Minibinder variants against the dioxygenase iboH

The binder covers a largely hydrophobic surface of the 2-oxoglutarate-dependent dioxygenase iboH from Amanita muscaria, where a helical stretch runs beside the edge of a β-sheet. It is a 63-residue minibinder with one helix and four strands.

Target sequence: MPPTIRNNFPLFHDFVTASHFITQTILMRLSDAMYLEGSTRFENSHREDKPSTTTLVLLHYPKNFDNAHSGHNKHTDIGSLTLLFTPQWGLQLLSPIQKSKSWLWVQPRPGHAVINVGDSLRFLSGKRLKSCLHRVYPTGEVYQEEDRYSIAYFLRPESAANFEDVDGKVVSAKRWHDEKYVTYTEPHEKQDLSNILTGGMDQILA

Starting binder: NSLSDYVLELLDLLDRLSEDGPTEKEFKKDEDGDYLFRIVFKDEDGDETIVIIFEDGSVEFER

Modelled complex:
Amino acid sequence: MPPTIRNNFPLFHDFVTASHFITQTILMRLSDAMYLEGSTRFENSHREDKPSTTTLVLLHYPKNFDNAHSGHNKHTDIGSLTLLFTPQWGLQLLSPIQKSKSWLWVQPRPGHAVINVGDSLRFLSGKRLKSCLHRVYPTGEVYQEEDRYSIAYFLRPESAANFEDVDGKVVSAKRWHDEKYVTYTEPHEKQDLSNILTGGMDQILA
Amino acid sequence: NSLSDYVLELLDLLDRLSEDGPTEKEFKKDEDGDYLFRIVFKDEDGDETIVIIFEDGSVEFER
């Protein structure tokens, strides 16, 4: 495994370079659309040469695994933008248009990414942008019927960037990341009591 | 090379790596700006073993 991974570092570098360029372009267009200038522009909190928790994640959901009981609860993403490549069914989002309800399947489309906004960009926007509530749900009755793979690029702000969080507290992007990351490991019943995992979007969409 | 072509290569690689059993794999920069590949192994009790592979081929283990 280590030699195989090491031999593919150029592939990882190329993917991250391309993903960074795409997400920077999206941030610049969002900044333009919101008439932001100077230091308030989103791209200025996502500089490539500053420390951040930005990461490329490779995900495997095994067949016959009970995702409904041990998989991912509904959540919003930590960071700013996610590029998700998922060639198989399994992703659901909670419709922001329908009040209080429908989980919608996201159709896989070859050659296309799912792009969504996370908590950090929502907070950087003064909560004018909405972060997406989503989950991975089994396509069979109880169990995942086939192995499912996803490639996710998580663009996250510079660790020192500040914003007002779900409760209006000023926190760094690093602190928001670290606080929210812990909630992903908690049991679902404890997760259901917390605003952090959903970034407060449960209360807004309810 | 388009991002779609990289995705196909990454999916093929992920399928091969997943036969060895780890569930979470990520590629990121450390605080010094050096890239690493991080693998998290979880047991039934949720205990984690972390393997870190650096560009020079060196390997670290964390618990």
């Amino acid at each position: 495994m280590p030699p195989t991974i090491r031999n593919n570092f150029p592939l990882f570098h190329d993917f991250v370079t391309a993903s960074h360029f795409i997400t920077q372009t999206i941030l610049m267009r969002l900044s333009d659309a919101m008439y932001l200038e100077g230091s308030t522009r989103f791209e200025n909190s996502h500089r490539e040469d500053k420390p951040s928790t930005t990461t490329l994640v490779l995900l495997h959901y095994p067949k016959n695994f009970d995702n409904a009981h041990s998989g991912h609860n509904k959540h919003t993403d930590i960071g700013s933008l996610t590029l998700l490549f998922t060639p198989q069914w399994g992703l659901q989002l909670l419709s922001p248009i329908q009040k209080s309800k429908s989980w919608l399947w996201v159709q896989p489309r070859p050659g296309h990414a799912v792009i969504n906004v996370g908590d950090s960009l929502r907070f950087l926007s003064g909560k004018r942008l909405k972060s997406c509530l989503h989950r991975v749900y089994p396509t069979g009755e109880v169990y995942q019927e086939e192995d499912r793979y996803s490639i996710a690029y998580f663009l996250r702000p510079e660790s020192a960037a500040n914003f007002e969080d779900v409760d209006g507290k000023v926190v760094s992007a690093k602190r928001w990341h670290d606080e929210k990351y812990v909630t992903y490991t908690e049991p679902h019943e404890k997760q259901d009591l917390s605003n952090i995992l959903t970034g407060g979007m449960d209360q807004i969409l309810a | 090379n388009s991002l779609s072509d990289y995705v196909l290569e990454l999916l093929d690689l992920l399928d091969r790596l997943s036969e060895d059993g780890p569930t979470e794999k990520e590629f990121k920069k450390d605080e010094d700006g050096d890239y690493l590949f991080r693998i998290v192994f979880k047991d039934e009790d949720g205990d984690e073993t972390i393997v870190i592979i650096f560009e020079d081929g060196s390997v670290e283990f964390e618990r």

Nothing here is measured in a lab: every structure is modelled, and every effect is judged by computation. Each mutant is compared with the parent, the best design up to that point.

1. L11M/L13Y/T23L/F37V is likely to be highly detrimental to binding relative to the parent. In the parent, binder Leu11 meets target Pro87 and Ile151, binder Leu13 meets target Asn8 and Phe12, and binder Thr23 makes only glancing contact. Binder Phe37 sits among target Ile5, Phe9, Phe12 and Leu58. Valine may leave that space underfilled, but the mutant cannot be placed reliably on the target, and no single substitution can be blamed.

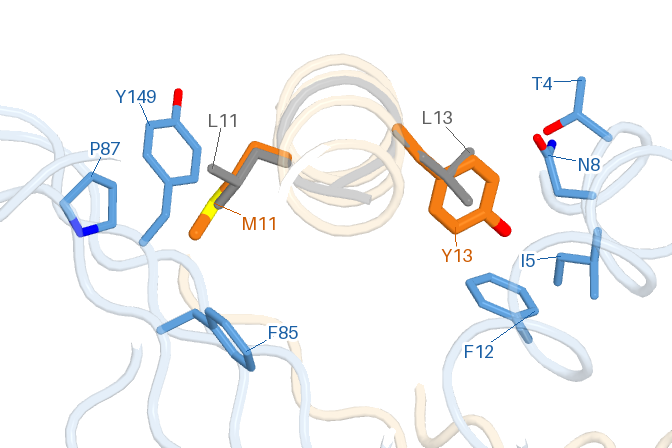
L11M and L13Y near target Asn8, Phe12, Pro87 and Tyr149, with old side chains gray, new ones orange and target residues blue. The close-ups each come from a single predicted structure, whose polar contacts are dashed; a bond that most other predictions lack is treated as absent in the text.

2. The K25V variant is predicted to leave the binder far better able to bind. Position 25, in the binder's first strand, forms a backbone hydrogen bond with target Leu58 with either side chain. Valine favors strand geometry and may suit these nonpolar surroundings better than charged lysine. Contacts also shift elsewhere, with binder Leu10 reaching target Leu58 and binder Glu26 leaving target Val57. This mutant becomes the parent.

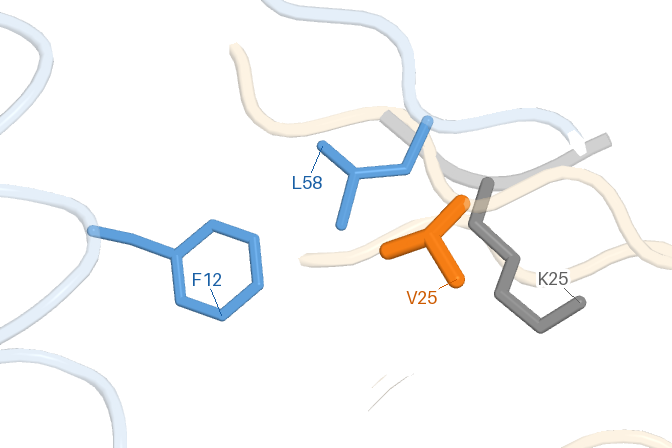
K25V with target Phe12 and Leu58.

3. Relative to the parent, R16T does not appreciably alter the modelled association. Arg16 of the binder helix only grazes target Met1 and Thr4, and threonine makes no lasting contact, so there appears to be little to lose. The parent stays.

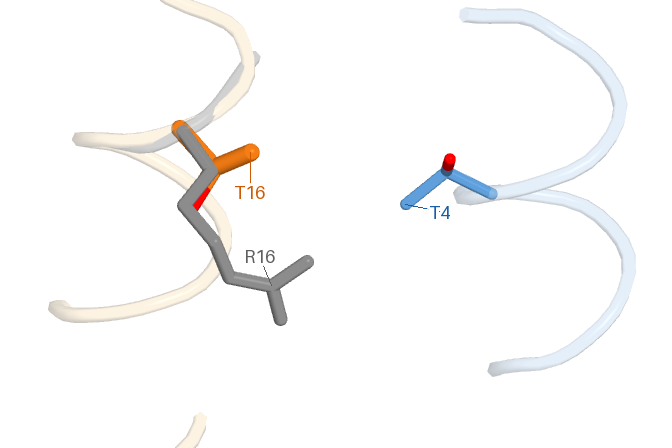
R16T beside target Thr4.

4. For N1M/D15E/P22A/E55S, predicted affinity improves over the parent. Binder Glu15 stays against target Tyr149 but lacks the hydrogen bond that aspartate makes. Binder Ala22 gives up proline's contacts with target Tyr61, Pro62 and Phe65, binder Ser55 loses target Phe9, and binder position 1 has no steady partner either way. Elsewhere, binder Val25 gains contact with target Leu58. The direct changes are mostly losses and do not explain the improvement. All four substitutions are carried forward.

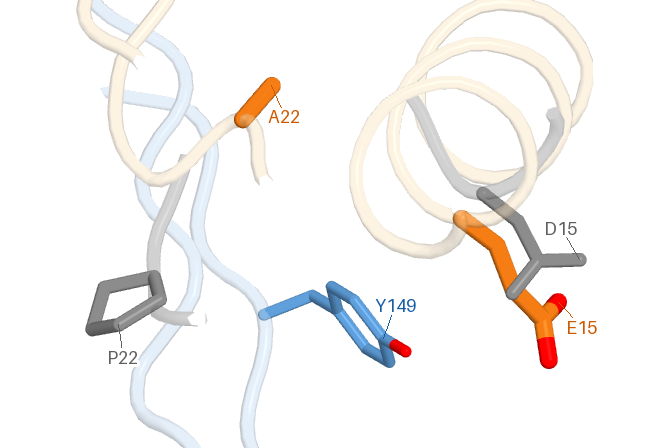
P22A and D15E with target Tyr149, the old binder superimposed on the new pose.

5. The L17S change is computed to be neutral for binding. Binder Leu17 touches target Met1, whereas serine lies against target Ile5. A large hydrophobic side chain seems dispensable at this end of the helix. The substitution is not kept.

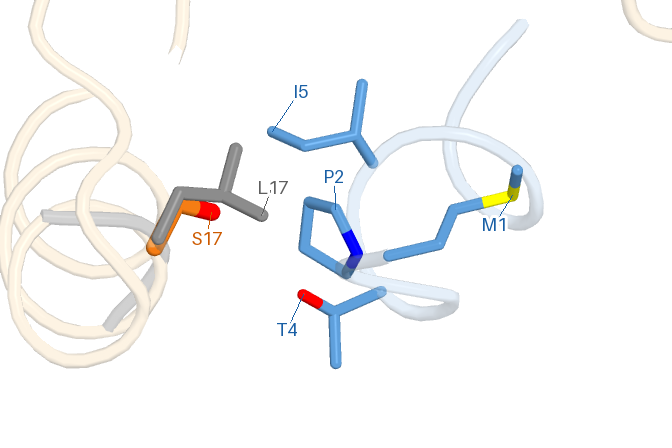
L17S with target Met1, Pro2, Thr4 and Ile5.

6. With L10F, predicted affinity reads flat. Binder Leu10 lies among target Leu11, Phe12, Phe15, Leu58 and Ile151, and phenylalanine keeps these neighbors while adding target Leu56. The hollow apparently accepts a ring without rewarding the added bulk, and the parent is unchanged.

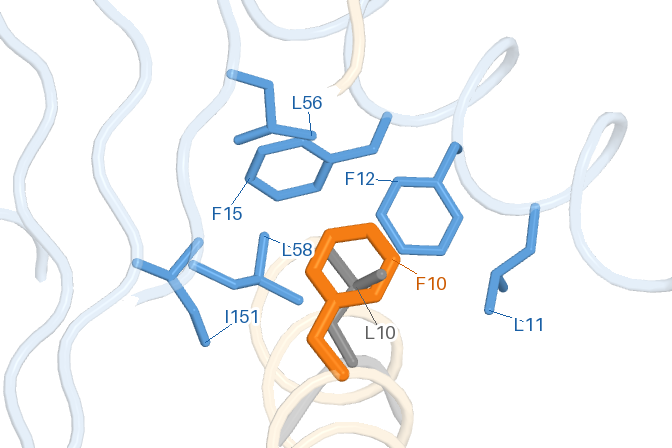
L10F among target Leu11, Phe12, Phe15, Leu56, Leu58 and Ile151.

7. L14W is expected to be neutral for binding relative to the parent. Binder Leu14 rests on target Leu58, Leu59 and Tyr149. Tryptophan retains these, reaches target His60 and hydrogen-bonds to the backbone of target Leu59. The extra contacts bring no evident advantage, so leucine stays.

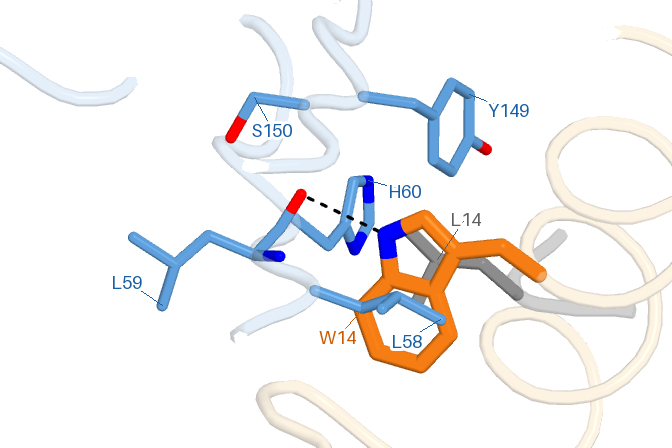
L14W against target Leu58, Leu59, His60 and Tyr149.

8. The L10F/L14F/F27P/V59Y variant is predicted to leave the binder far less able to bind. No dependable model of the complex emerges. In the parent, binder Phe27 contacts target Phe9, Phe12, His13 and Val16 and pairs its backbone with target Leu56. Proline lacks both the aromatic ring and the amide hydrogen used in strand pairing, which makes F27P the main suspect. L10F alone is tolerated, position 14 accepts tryptophan, and binder Val59 has no persistent contact, though combined crowding remains possible.

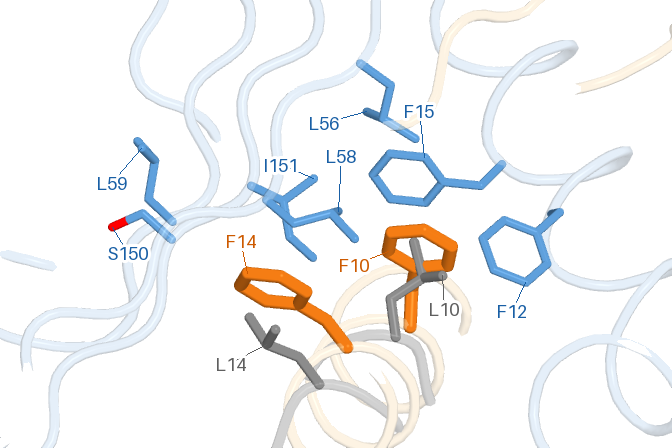
L10F and L14F with target Phe12, Phe15, Leu56, Leu58 and Ile151.

9. Relative to the parent, V7M/L17E/D20F/I39M weakens the modelled association. Binder Met7 keeps target Phe85 but loses valine's contact with target Phe15. Binder positions 17 and 20 both let go of target Met1, while binder Met39 still meets target Ile5. A poorer fit at position 7 or a new charge near nonpolar residues could be responsible, but the effects cannot be separated.

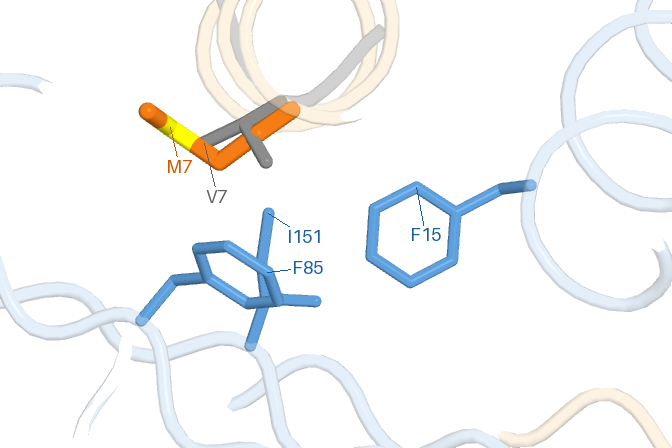
V7M with target Phe15, Phe85 and Ile151.

10. For E24L, the parent's predicted affinity is retained. Glutamate and leucine at this binder strand position both lie across target Val57 and Leu59, suggesting that the carbon portion of either side chain suffices. Glutamate stays.

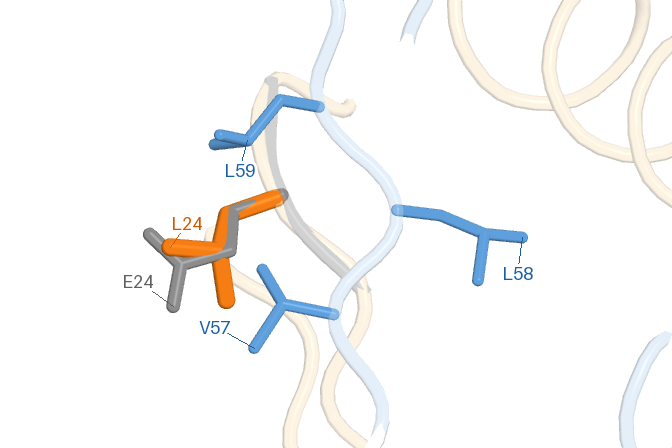
E24L over target Val57, Leu58 and Leu59.

11. The E9Y/L13A/E15Y/F27N change hurts predicted binding. Binder Asn27 preserves the backbone bond to target Leu56 but loses the ring's contacts with target Phe9, Phe12, His13 and Val16. Binder Ala13 no longer reaches target Asn8 or Phe12, binder Tyr15 only brushes target Tyr149, and binder Tyr9 keeps target Leu11. Reduced hydrophobic cover of the target helix is a plausible cause, possibly shared among the substitutions.

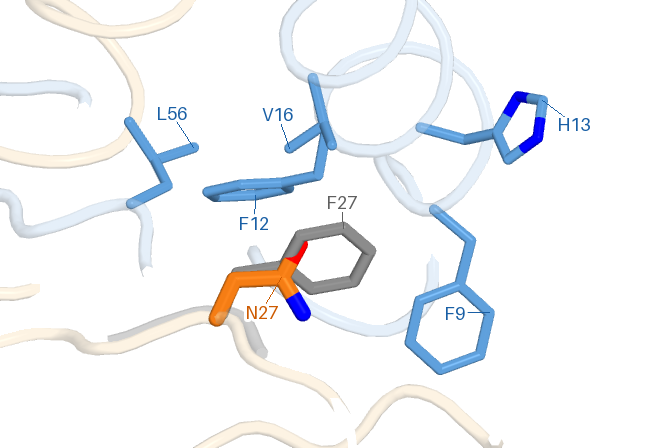
F27N with target Phe9, Phe12, His13, Val16 and Leu56.

12. With Y6V, computed affinity is level with the parent's. Binder Tyr6 spans target Leu11, Asp14 and Phe15. Valine keeps only the hydrophobic pair, so the aspartate contact appears expendable. The parent stands.

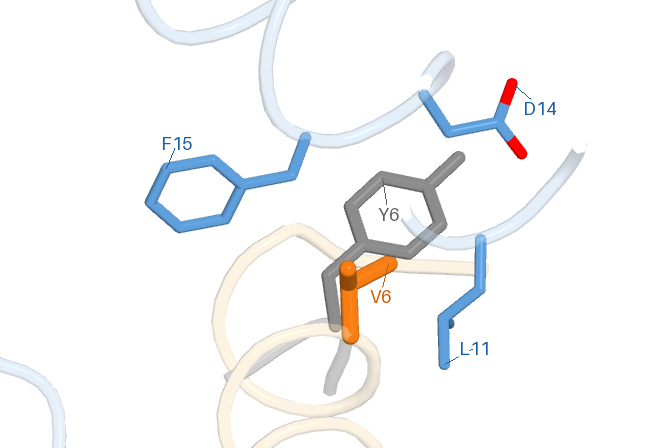
Y6V beside target Leu11, Asp14 and Phe15.

13. Y6F/V7M/L14I/E24S is expected to be detrimental to binding relative to the parent. Binder Phe6 keeps tyrosine's partners, Met7 trades target Phe15 for Ile151, and binder Ile14 trades target Leu59 for His60. Binder Ser24 loses target Val57 and scarcely reaches Leu59, which may loosen the strand contact. V7M again accompanies a decline and a lost Phe15 contact, although it is not tested alone.

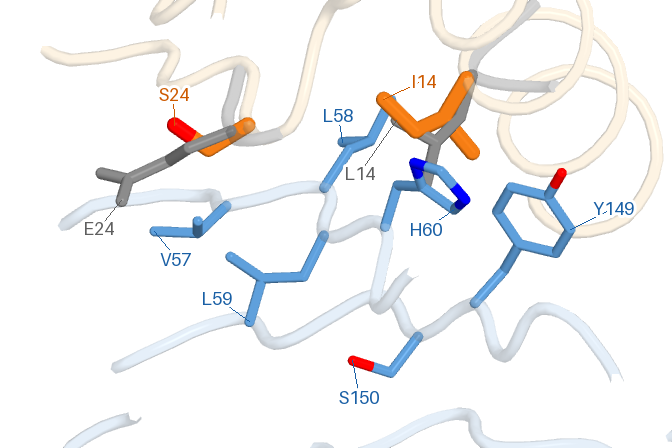
L14I and E24S with target Val57, Leu58, Leu59, His60 and Tyr149.

14. The L10A variant is predicted to leave the binder slightly better able to bind. Alanine still touches target Phe12 and Phe15 but gives up target Leu11, Leu58 and Ile151. Meanwhile, binder Met1, Tyr35 and Phe37 pick up target Leu11, Val16 and Asn8, respectively. Since phenylalanine also fits here, simple overcrowding by leucine is doubtful; the small side chain may instead let the binder settle a little differently. This mutant becomes the parent.

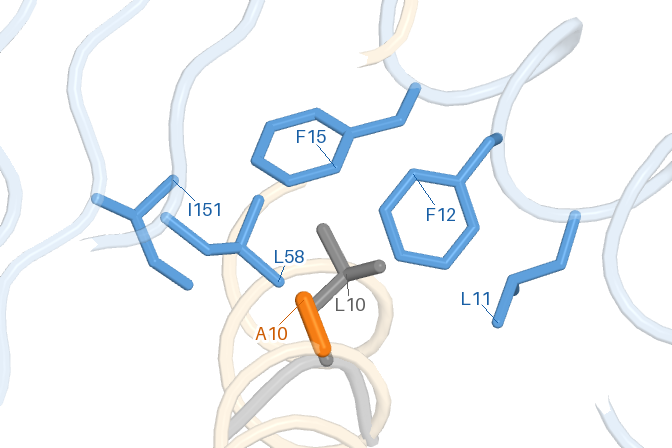
L10A among target Leu11, Phe12, Phe15, Leu58 and Ile151.

15. Relative to the parent, Y35I leaves the modelled association about the same. Tyr35, in the binder's second strand, covers target Phe9, His13 and Val16, while isoleucine reaches only Phe9. Binder Phe27 contacts the same residues, which may explain the tolerance. Tyrosine is kept.

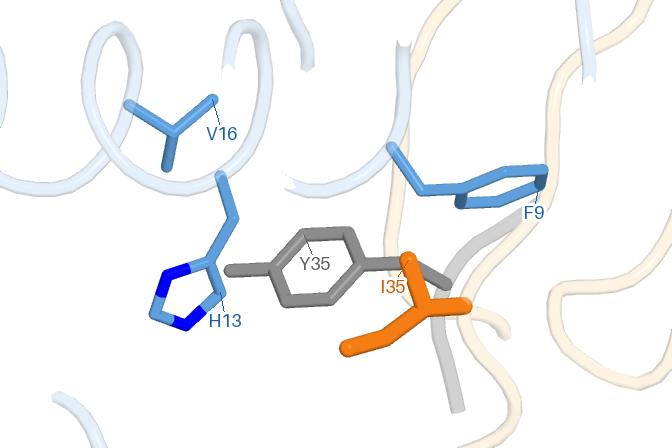
Y35I with target Phe9, His13 and Val16.

16. For Y6L/S18V/T23V/E24T, predicted affinity is diminished versus the parent. Binder Leu6 keeps the same neighbors, and binder Val23 keeps the backbone bond to target His60. Binder Val18 cannot make serine's hydrogen bond to target Tyr149, and binder Thr24 loses target Val57. The bond from binder Glu26 to target Thr55 also disappears. Any of these losses could contribute.

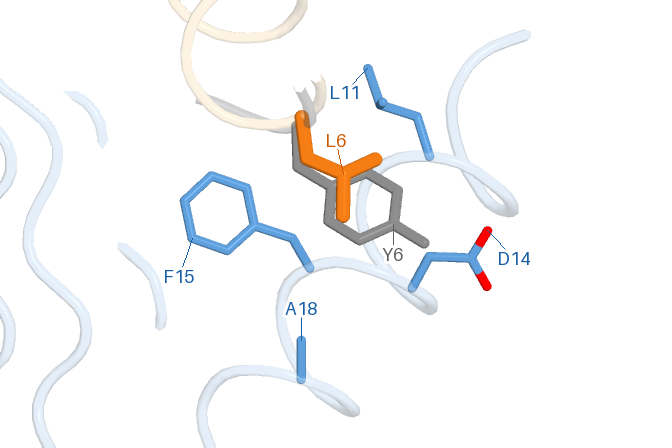
Y6L with target Leu11, Asp14, Phe15 and Ala18.

17. The Y6M change is neutral for predicted binding. Methionine lies against target Leu11, Asp14 and Phe15, as tyrosine does. Together with Y6V, this suggests that binder position 6 has no need of a ring or hydroxyl. The parent stays.

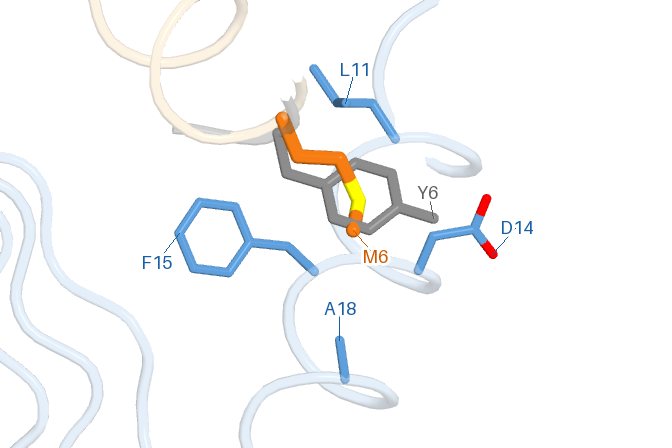
Y6M with target Leu11, Asp14, Phe15 and Ala18.

The best design overall is mutant 14, which carries N1M/L10A/D15E/P22A/K25V/E55S relative to the start. It is predicted to bind far better than the starting binder, and its interface is modelled with confidence.

Final binder: MSLSDYVLEALDLLERLSEDGATEVEFKKDEDGDYLFRIVFKDEDGDETIVIIFSDGSVEFER

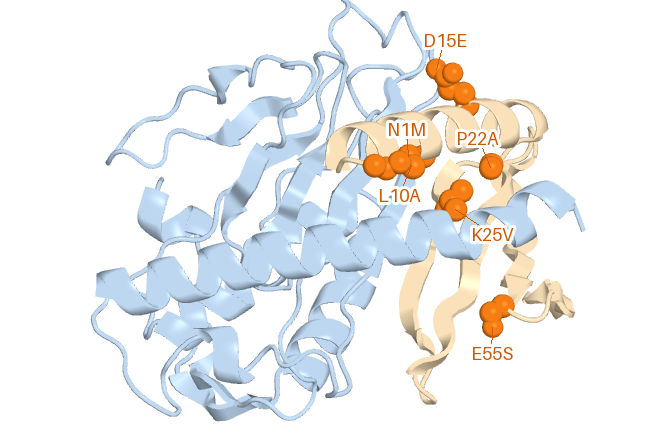
The final complex, with the target pale blue, the binder pale orange and side chains that differ from the start as orange spheres.

The predictions favor a binder that extends the target's sheet, with binder positions 23, 25 and 27 pairing through their backbones with target His60, Leu58 and Leu56. Valine in place of lysine at position 25 is the clearest single gain. Aromatic rings at binder positions 27 and 37 cover target Phe9 and Phe12, although the evidence that they matter comes from combined substitutions. Binder position 24 does equally well with glutamate or leucine, both of which reach target Val57.

Along the binder helix, the favored design places Leu3 and Val7 against target Phe15 and Phe85, a leucine at 13 against target Phe12, and a large hydrophobic residue at 14 against target Leu58 and Tyr149. Binder Ser18 adds a hydrogen bond to that tyrosine. Alanine is slightly preferred at binder position 10, while positions 6, 16, 17 and 35 tolerate the single changes tried. Extra bulk at 10 or 14 brings no predicted benefit. With less certainty, the predictions argue against proline in the pairing strand, loss of the rings at 27 or 37, short polar residues at 24 and methionine at 7.